Q: Here is the target, thioredoxin: MATTRQFSSFSDLLATTDKPLLVDFYADWCGPCRMMAPILEQVKKHLKSEVEVVKIDSERYPQLSSQYHVQALPTLILFHRGREVQRWEGVQPPEVLIDAIRRL

And here is the starting binder, a nanobody: EVQLVESGGGLVQAGGSLRLSCAASGSVSGINEMGWYRQAPGKQRVVVASISSGGSTKYSNSVKGRFTISRDNAKNTVYLQMNSLKPEDTAVYYCWLDKNGIKLYWGQGTQVTVSS

This is the structural model for those sequences.
């Protein structure tokens, strides 16, 4: 089985991070996805070191999108201790994301 | 949830024509824009054409004059008429739609192969 660099790097991130990981699957051509950038900045500003935020370009990494069954954009997936704990499809207000992270 | 199903792909000789269809089902209220993109092996996705609910169309320069997008709002279906096909048009074609400006969906794709 061949593994890609990206595939390997994301698996390593999941295995090694101790804090909540919020992943935003996006594409440059996705209109709604552009609305998530300022929202994620608010989440990072509010939670600072309590969360790791990662954006994944679904065009560059289609294998990851398939692996996590991404069927809409944007898709946000919250991981904690290597496990998916929640996901959202479509644009989300920052309060929803912040509350979910704090309940971990 | 919205499901998109493409059809109409296949093998065709250069200079030929194909008509792609894509039907949306499920929660189909609030569809703003529908369109098509394509992806050739090892290449990035390229948006091909789009059409608004009011019928305004946009095309990439590589397909202008050869491809025509249309939609039937009553059937929640988008079509792509592809004429004067070239080997460079070979790709998987995916339809997509934008629901409420909030969420974008796409289908499984249909293969178009244009032989010389």
């Amino acid at each position: 089985m061949a593994t890609t660099r990206q595939f390997s790097s994301f698996s390593d991130l999941l295995a090694t991070t101790d804090k909540p990981l919020l992943v935003d699957f996006y594409a440059d051509w996705c209109g709604p996805c552009r609305m998530m950038a300022p929202i994620l900045e608010q989440v990072k500003k509010h939670l600072k070191s309590e969360v790791e935020v990662v954006k994944i370009d679904s065009e560059r990494y289609p294998q990851l999108s398939s692996q996590y069954h991404v069927q809409a954009l944007p898709t946000l997936i919250l991981f904690h201790r290597g496990r998916e704990v929640q996901r959202w499809e479509g644009v989300q207000p920052p309060e929803v994301l912040i509350d979910a992270i704090r309940r971990l | 949830e919205v499901q998109l199903v493409e059809s109409g792909g296949g093998l065709v000789q250069a200079g030929g024509s194909l008509r792609l269809s894509c039907a949306a089902s499920g929660s189909v209220s609030g569809i703003n824009e529908m369109g098509w993109y394509r992806q050739a092996p090892g290449k990035q996705r390229v948006v091909v054409a789009s059409i608004s609910s009011g019928g305004s169309t946009k095309y990439s320069n590589s397909v202008k004059g050869r491809f025509t997008i249309s939609r039937d709002n009553a059937k929640n279906t988008v079509y792509l008429q592809m004429n004067s096909l070239k080997p460079e048009d070979t790709a998987v074609y995916y339809c997509w739609l934008d629901k409420n400006g909030i969420k974008l969906y796409w289908g499984q794709g249909t293969q178009v192969t244009v032989s010389s």

Where do they meet?

A: Mostly on the target's loops, at W29, C30, E59, V70 to P74, G90 and V91, with P32 and M35 in helix and E89 in a strand. Numbering runs sequentially along each chain, not by an antibody scheme. Every structure and effect on binding here is a computed call, not a measurement.

The binder's CDR3 lies across the site, with backbone hydrogen bonds from I102 to target V91 and from L104 to target L73. In its framework, Y37, V47 and the neighboring CDR3 residue W96 rest against target W29, R45 forms a salt bridge with target E59, and W106 covers target V70 to L73. Each mutant is compared with the template, the best design so far.

Q: Does K103→T in the binder's CDR3 help or hurt?

A: It is predicted to help, and becomes the template. Lysine touches target A72, E89 and G90, forming a salt bridge with E89. Threonine keeps only the packing on E89 and G90. Binder Y105 gains a hydrogen bond to E89 and W106 reaches target W29, while binder V47 leaves W29 and I102 leaves G90. Threonine's branched side chain may suit the extended backbone here.

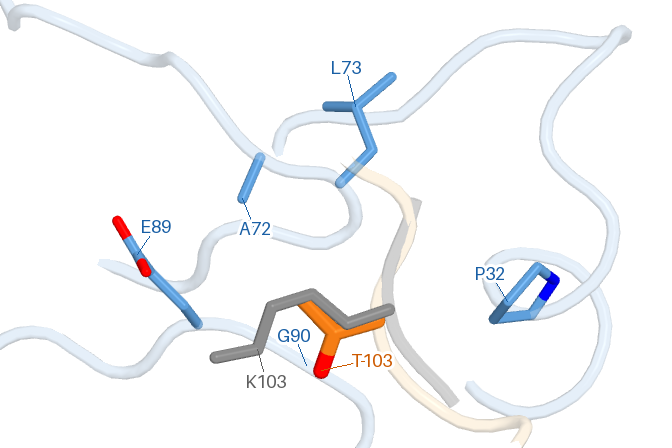
K103→T near target P32, A72, L73, E89 and G90, with the old side chain gray, the new one orange and target residues blue. Throughout, dashed lines are the polar contacts of just the one model drawn; the text goes by what most predictions agree on, which may be fewer bonds.

Q: I'm tempted to drop S56→I from the panel. Would I miss a better binder?

A: No, predicted binding is about the same, so the template stays. Neither residue at this CDR2 position makes steady contact with the target. Binder Y105 loses its hydrogen bond to target E89, at no evident cost.

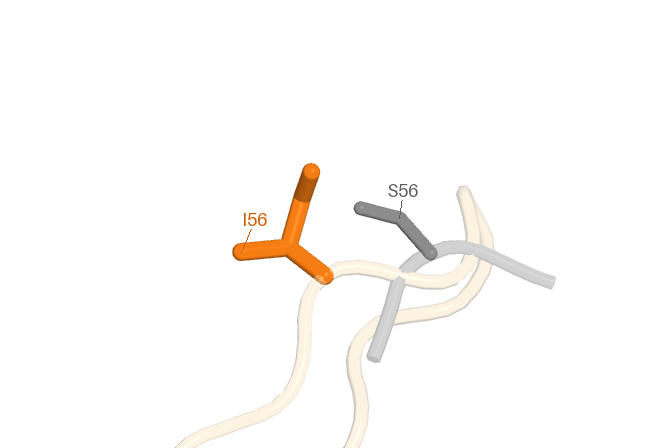
S56→I, with no target residue close enough to draw.

Q: Is L104→F likely to harm binding?

A: Yes, likely harmful. This CDR3 leucine sits against target W29, C30 and P32 while its backbone bonds to L73. Phenylalanine yields no reliable placement on the target. Its rigid ring may fit that surface poorly, though it too is hydrophobic.

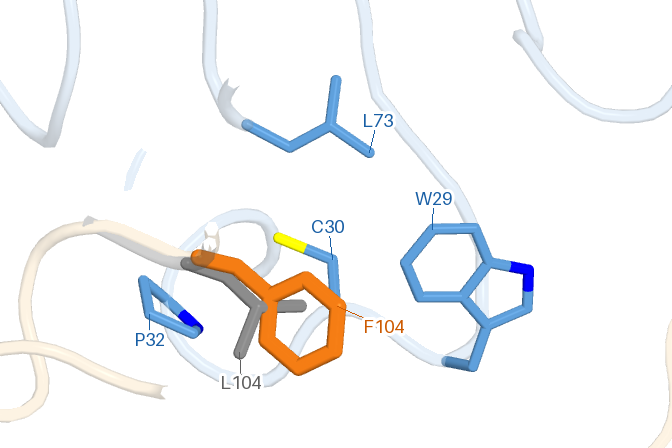
L104→F beside target W29, C30, P32 and L73.

Q: Summarise what G101→L means for binding.

A: Reduced binding is predicted. Glycine and leucine at this CDR3 position both only graze target P32 and M35, and binder Y105 loses its hydrogen bond to target E89. The loop may need a backbone shape that glycine adopts more easily.

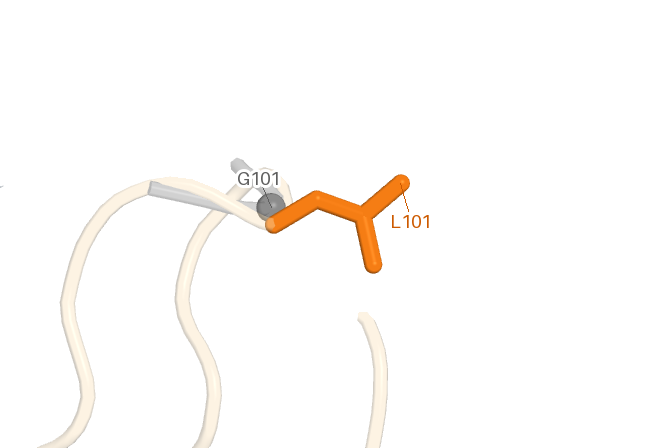
G101→L, with no target residue near enough to show.

Q: Does L104→Y help or hurt?

A: It hurts in the prediction. Leucine's fit against target W29, C30 and P32 gives way to an uncertain pose. As with phenylalanine, an aromatic ring may be too bulky here.

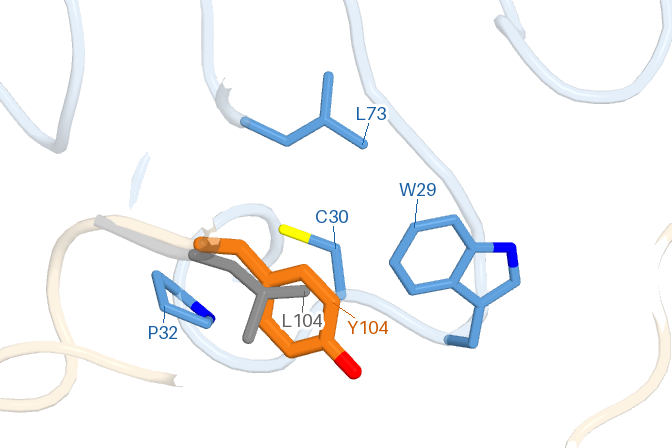
L104→Y beside target W29, C30, P32 and L73.

Q: Would leaving out D98→N mean missing a better binder?

A: Yes, keep it; it is predicted to bind better and becomes the template, with T103 retained. Aspartate and asparagine at this CDR3 position both just brush target P32, and binder R45 loses its salt bridge to target E59. The contacts don't explain the gain, but removing a charge beside a nonpolar proline plausibly helps.

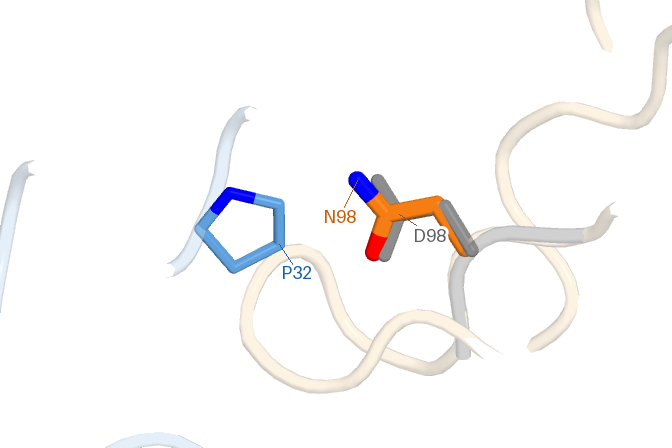
D98→N beside target P32.

Q: Is T103→N likely to be harmful?

A: Yes, likely very harmful. Threonine rests on target E89 and G90, whereas the asparagine mutant has no dependable pose. Asparagine is less inclined to an extended backbone, which could unsettle the hydrogen bonds made by binder residues 102 and 104.

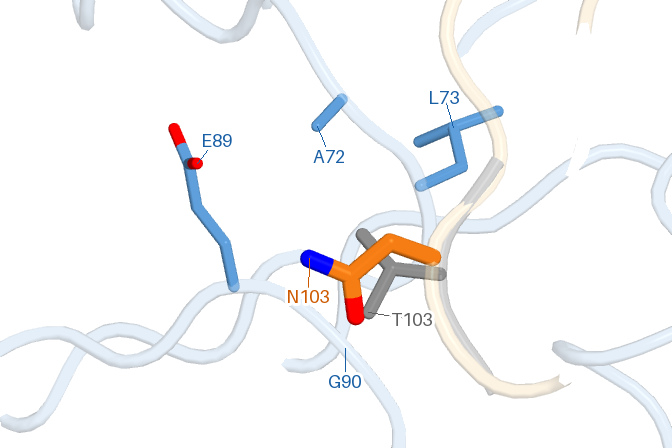
T103→N near target A72, L73, E89 and G90.

Q: Sum up the binding consequence of Y105→Q.

A: Weaker predicted binding. This CDR3 tyrosine lies against target A72, while glutamine only skims Q71 and A72. A flexible polar chain probably covers the alanine less well than a flat ring does.

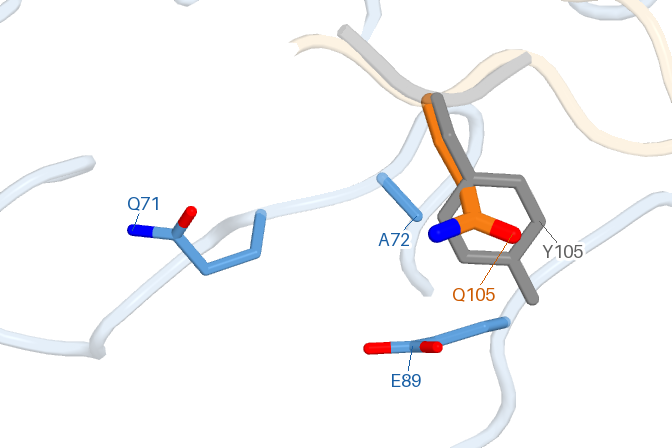
Y105→Q near target Q71, A72 and E89.

Q: With N98 in the template, does G101→L help or hurt?

A: It is predicted to hurt badly. Like glycine, leucine hardly reaches target P32 and M35, and the mutant falls even though binder R45 regains its salt bridge to target E59. The contacts don't account for so large a drop; strain in the loop is a possibility.

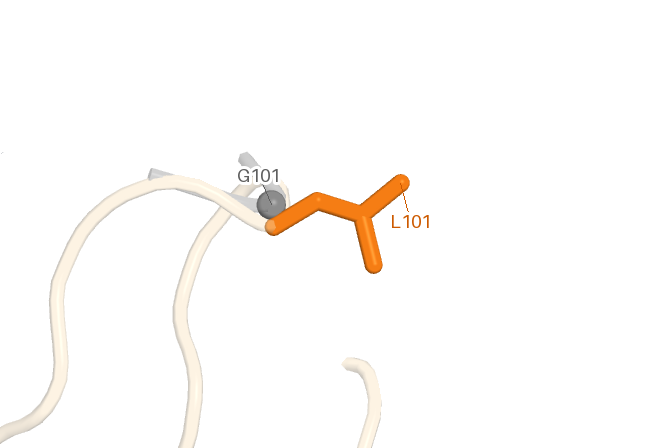
G101→L on the N98 template, with no target residue close enough to draw.

Q: I'm tempted to skip the reversion T103→K. Would I lose a better binder?

A: No, drop it; predicted binding declines. Lysine adds target A72 to threonine's contacts with E89 and G90, but forms no salt bridge here. Touching more of the target evidently doesn't make up for losing threonine.

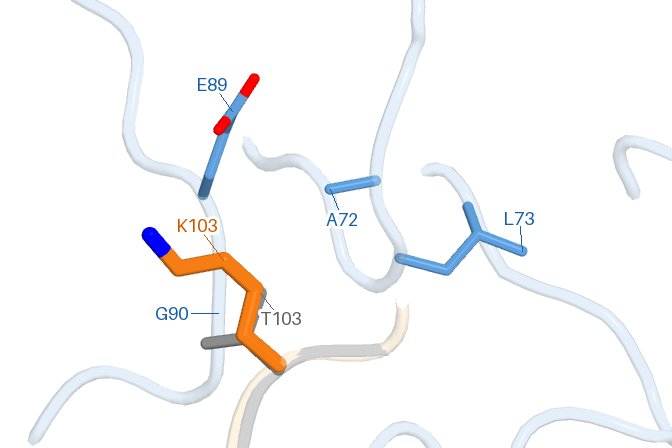
T103→K near target A72, L73, E89 and G90.

Q: Is T103→D likely to damage binding?

A: Yes, severe damage is predicted. Threonine's packing on target E89 and G90 is replaced by no trustworthy pose. Aspartate could repel E89, but neutral asparagine also fares very poorly, so their shared shape and backbone preferences may matter more than charge.

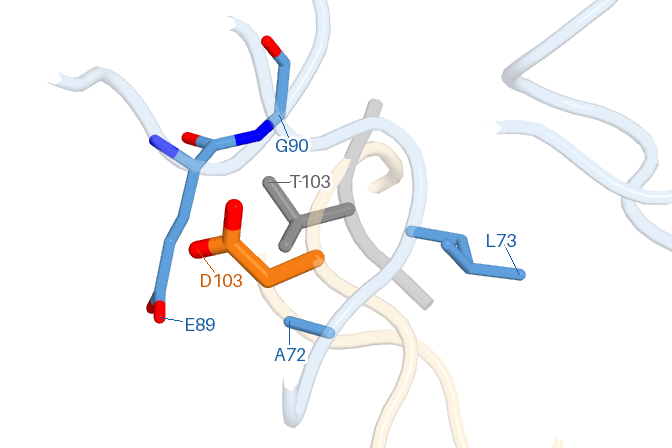
T103→D near target A72, L73, E89 and G90.

Q: Summarise the effect of Y105→N.

A: Greatly reduced binding is predicted. Tyrosine covers target A72, but with asparagine the binder finds no convincing position. Being shorter than glutamine, it presumably replaces even less of the ring's surface.

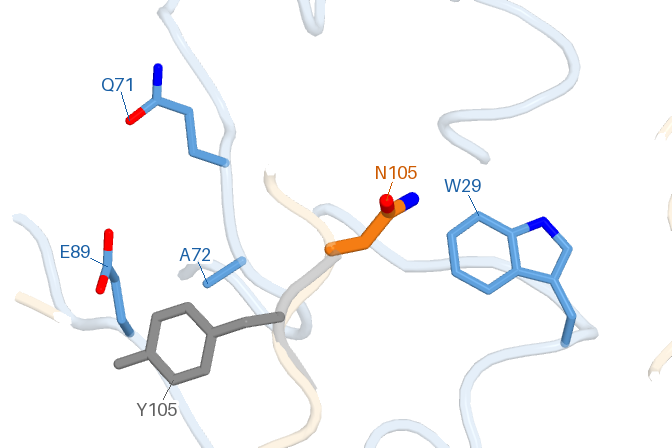
Y105→N laid onto the template's pose, near target W29, Q71, A72 and E89.

Q: Does L104→Y help or hurt on the N98 template?

A: It hurts substantially, by prediction. Leucine packs against target W29, C30 and P32 and bonds to the L73 backbone, while tyrosine again leaves the pose unresolved. The swap at 98 apparently does nothing to accommodate the ring.

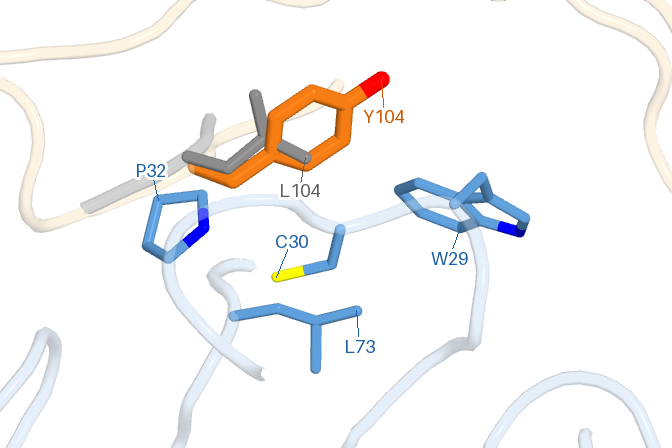
L104→Y on the N98 template, beside target W29, C30, P32 and L73.

Q: If I cut N98→V from the panel, do I miss a better binder?

A: Yes, keep it; predicted binding improves, and the template now carries V98 and T103. Asparagine only brushes target P32, whereas valine packs against it, and binder R45 recovers its salt bridge with target E59. The progression from charged to neutral to hydrophobic suggests that the proline ring prefers a nonpolar neighbor.

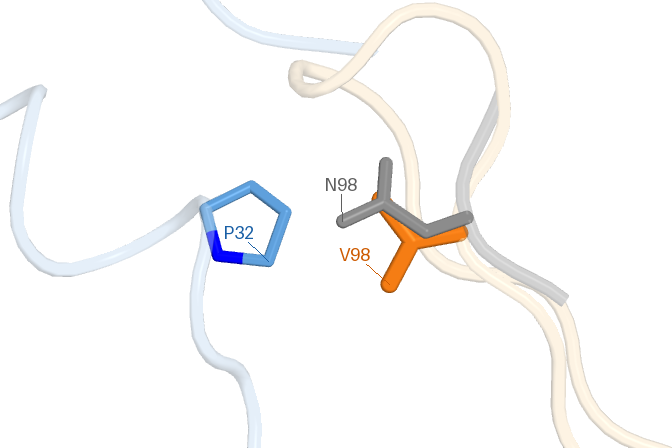
N98→V beside target P32.

Q: Is G101→M likely to be harmful?

A: Yes, likely harmful. Methionine makes only the same glancing contact with target P32 and M35 as glycine. Like leucine, it gains no real packing and may restrict the loop's backbone.

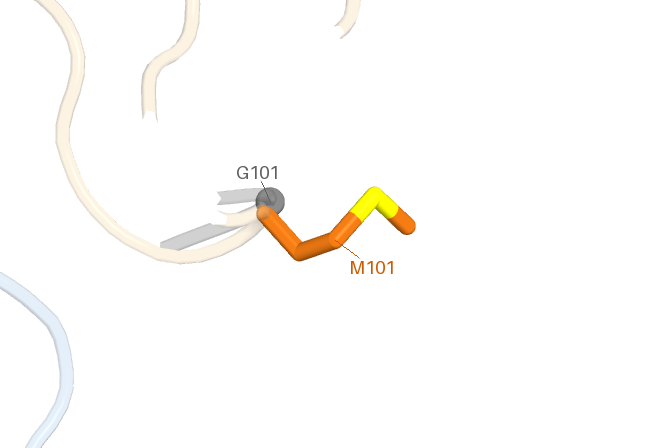
G101→M, with no target residue near enough to show.

Q: Sum up what V28→T does to binding.

A: Predicted binding is essentially unaltered, and the template stays. This CDR1 position has no lasting contact with the target as either residue, so trading a methyl for a hydroxyl probably goes unfelt at the interface.

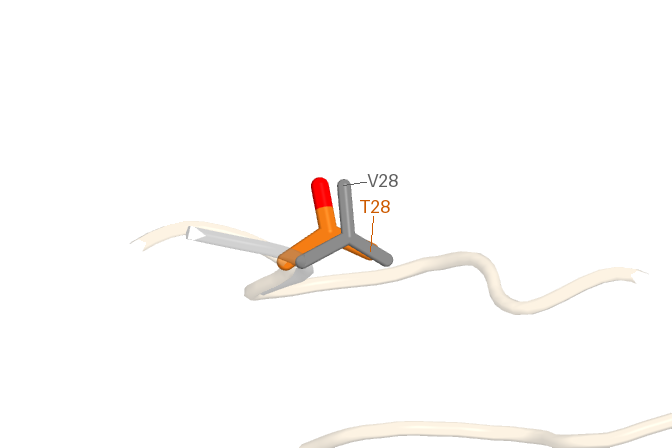
V28→T, with no target residue close enough to draw.

Q: With V98 in place, does T103→K help or hurt?

A: It is predicted to hurt. Lysine keeps threonine's contacts with target E89 and G90, adds A72 and this time forms the salt bridge with E89. An exposed charge pair may be worth little against the cost of pinning down a long, flexible side chain.

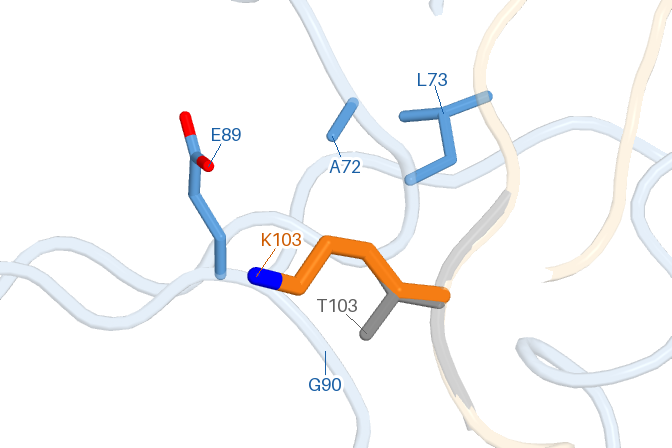
T103→K on the V98 template, near target A72, L73, E89 and G90.

Q: I'm tempted to drop L104→Y on the V98 template. Would that mean missing a better binder?

A: No, drop it; predicted binding falls sharply. Tyrosine keeps leucine's contacts with target W29 and P32 and the backbone bond to L73, but loses C30. Binder Y37 loses both its packing on W29 and its hydrogen bond to that residue's backbone, and V98 comes off P32. A new hydrogen bond from binder Y105 to target E89 doesn't compensate. The larger ring seems to push neighboring contacts apart.

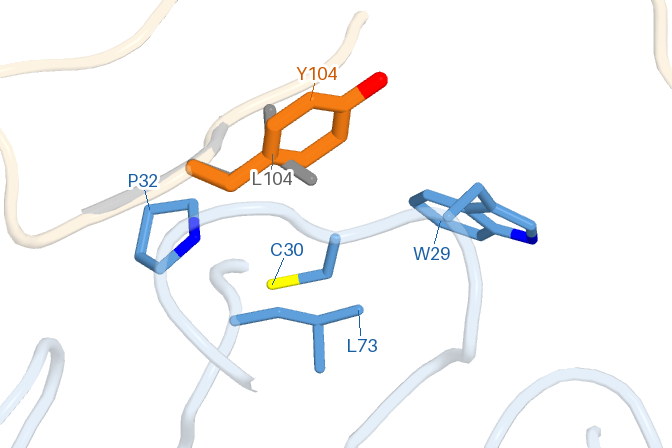
L104→Y on the V98 template, beside target W29, C30, P32 and L73.

Q: Which design comes out best overall?

A: The one carrying D98→V + K103→T: EVQLVESGGGLVQAGGSLRLSCAASGSVSGINEMGWYRQAPGKQRVVVASISSGGSTKYSNSVKGRFTISRDNAKNTVYLQMNSLKPEDTAVYYCWLVKNGITLYWGQGTQVTVSS

It is predicted to bind far better than the start, though confidence in its modelled interface is only moderate.

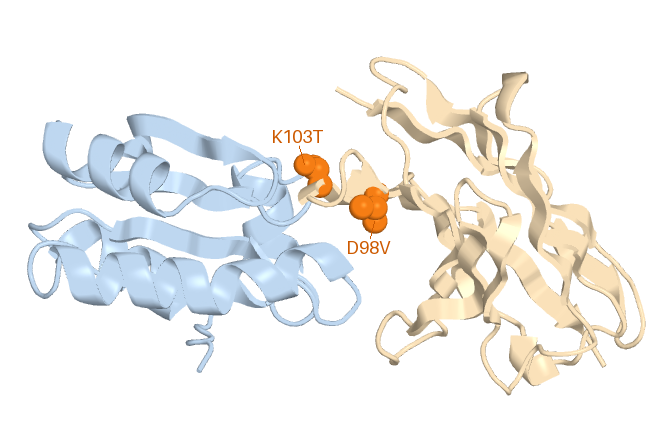
The final complex, with the target pale blue, the binder pale orange and the side chains that differ from the start as orange spheres.

Q: What does this target want from a binder?

A: The predictions favor a CDR3 held by backbone hydrogen bonds, from binder I102 to target V91 and from binder L104 to target L73. Around these, they favor leucine at 104 against target W29, C30 and P32, a small hydrophobic valine at 98 against P32, compact threonine at 103 over E89 and G90, tyrosine's ring at 105 over A72, and glycine at 101. Binder framework residues Y37, R45 and W106 surround target W29, with R45 also pairing with target E59, though no swap tests them.

They disfavor aromatic rings at binder position 104, leucine or methionine at 101, glutamine or asparagine at 105, and aspartate, asparagine or lysine at 103, even when lysine makes its salt bridge. Charge at 98 is best avoided, and the swaps at 28 and 56, away from the interface, offer no predicted gain.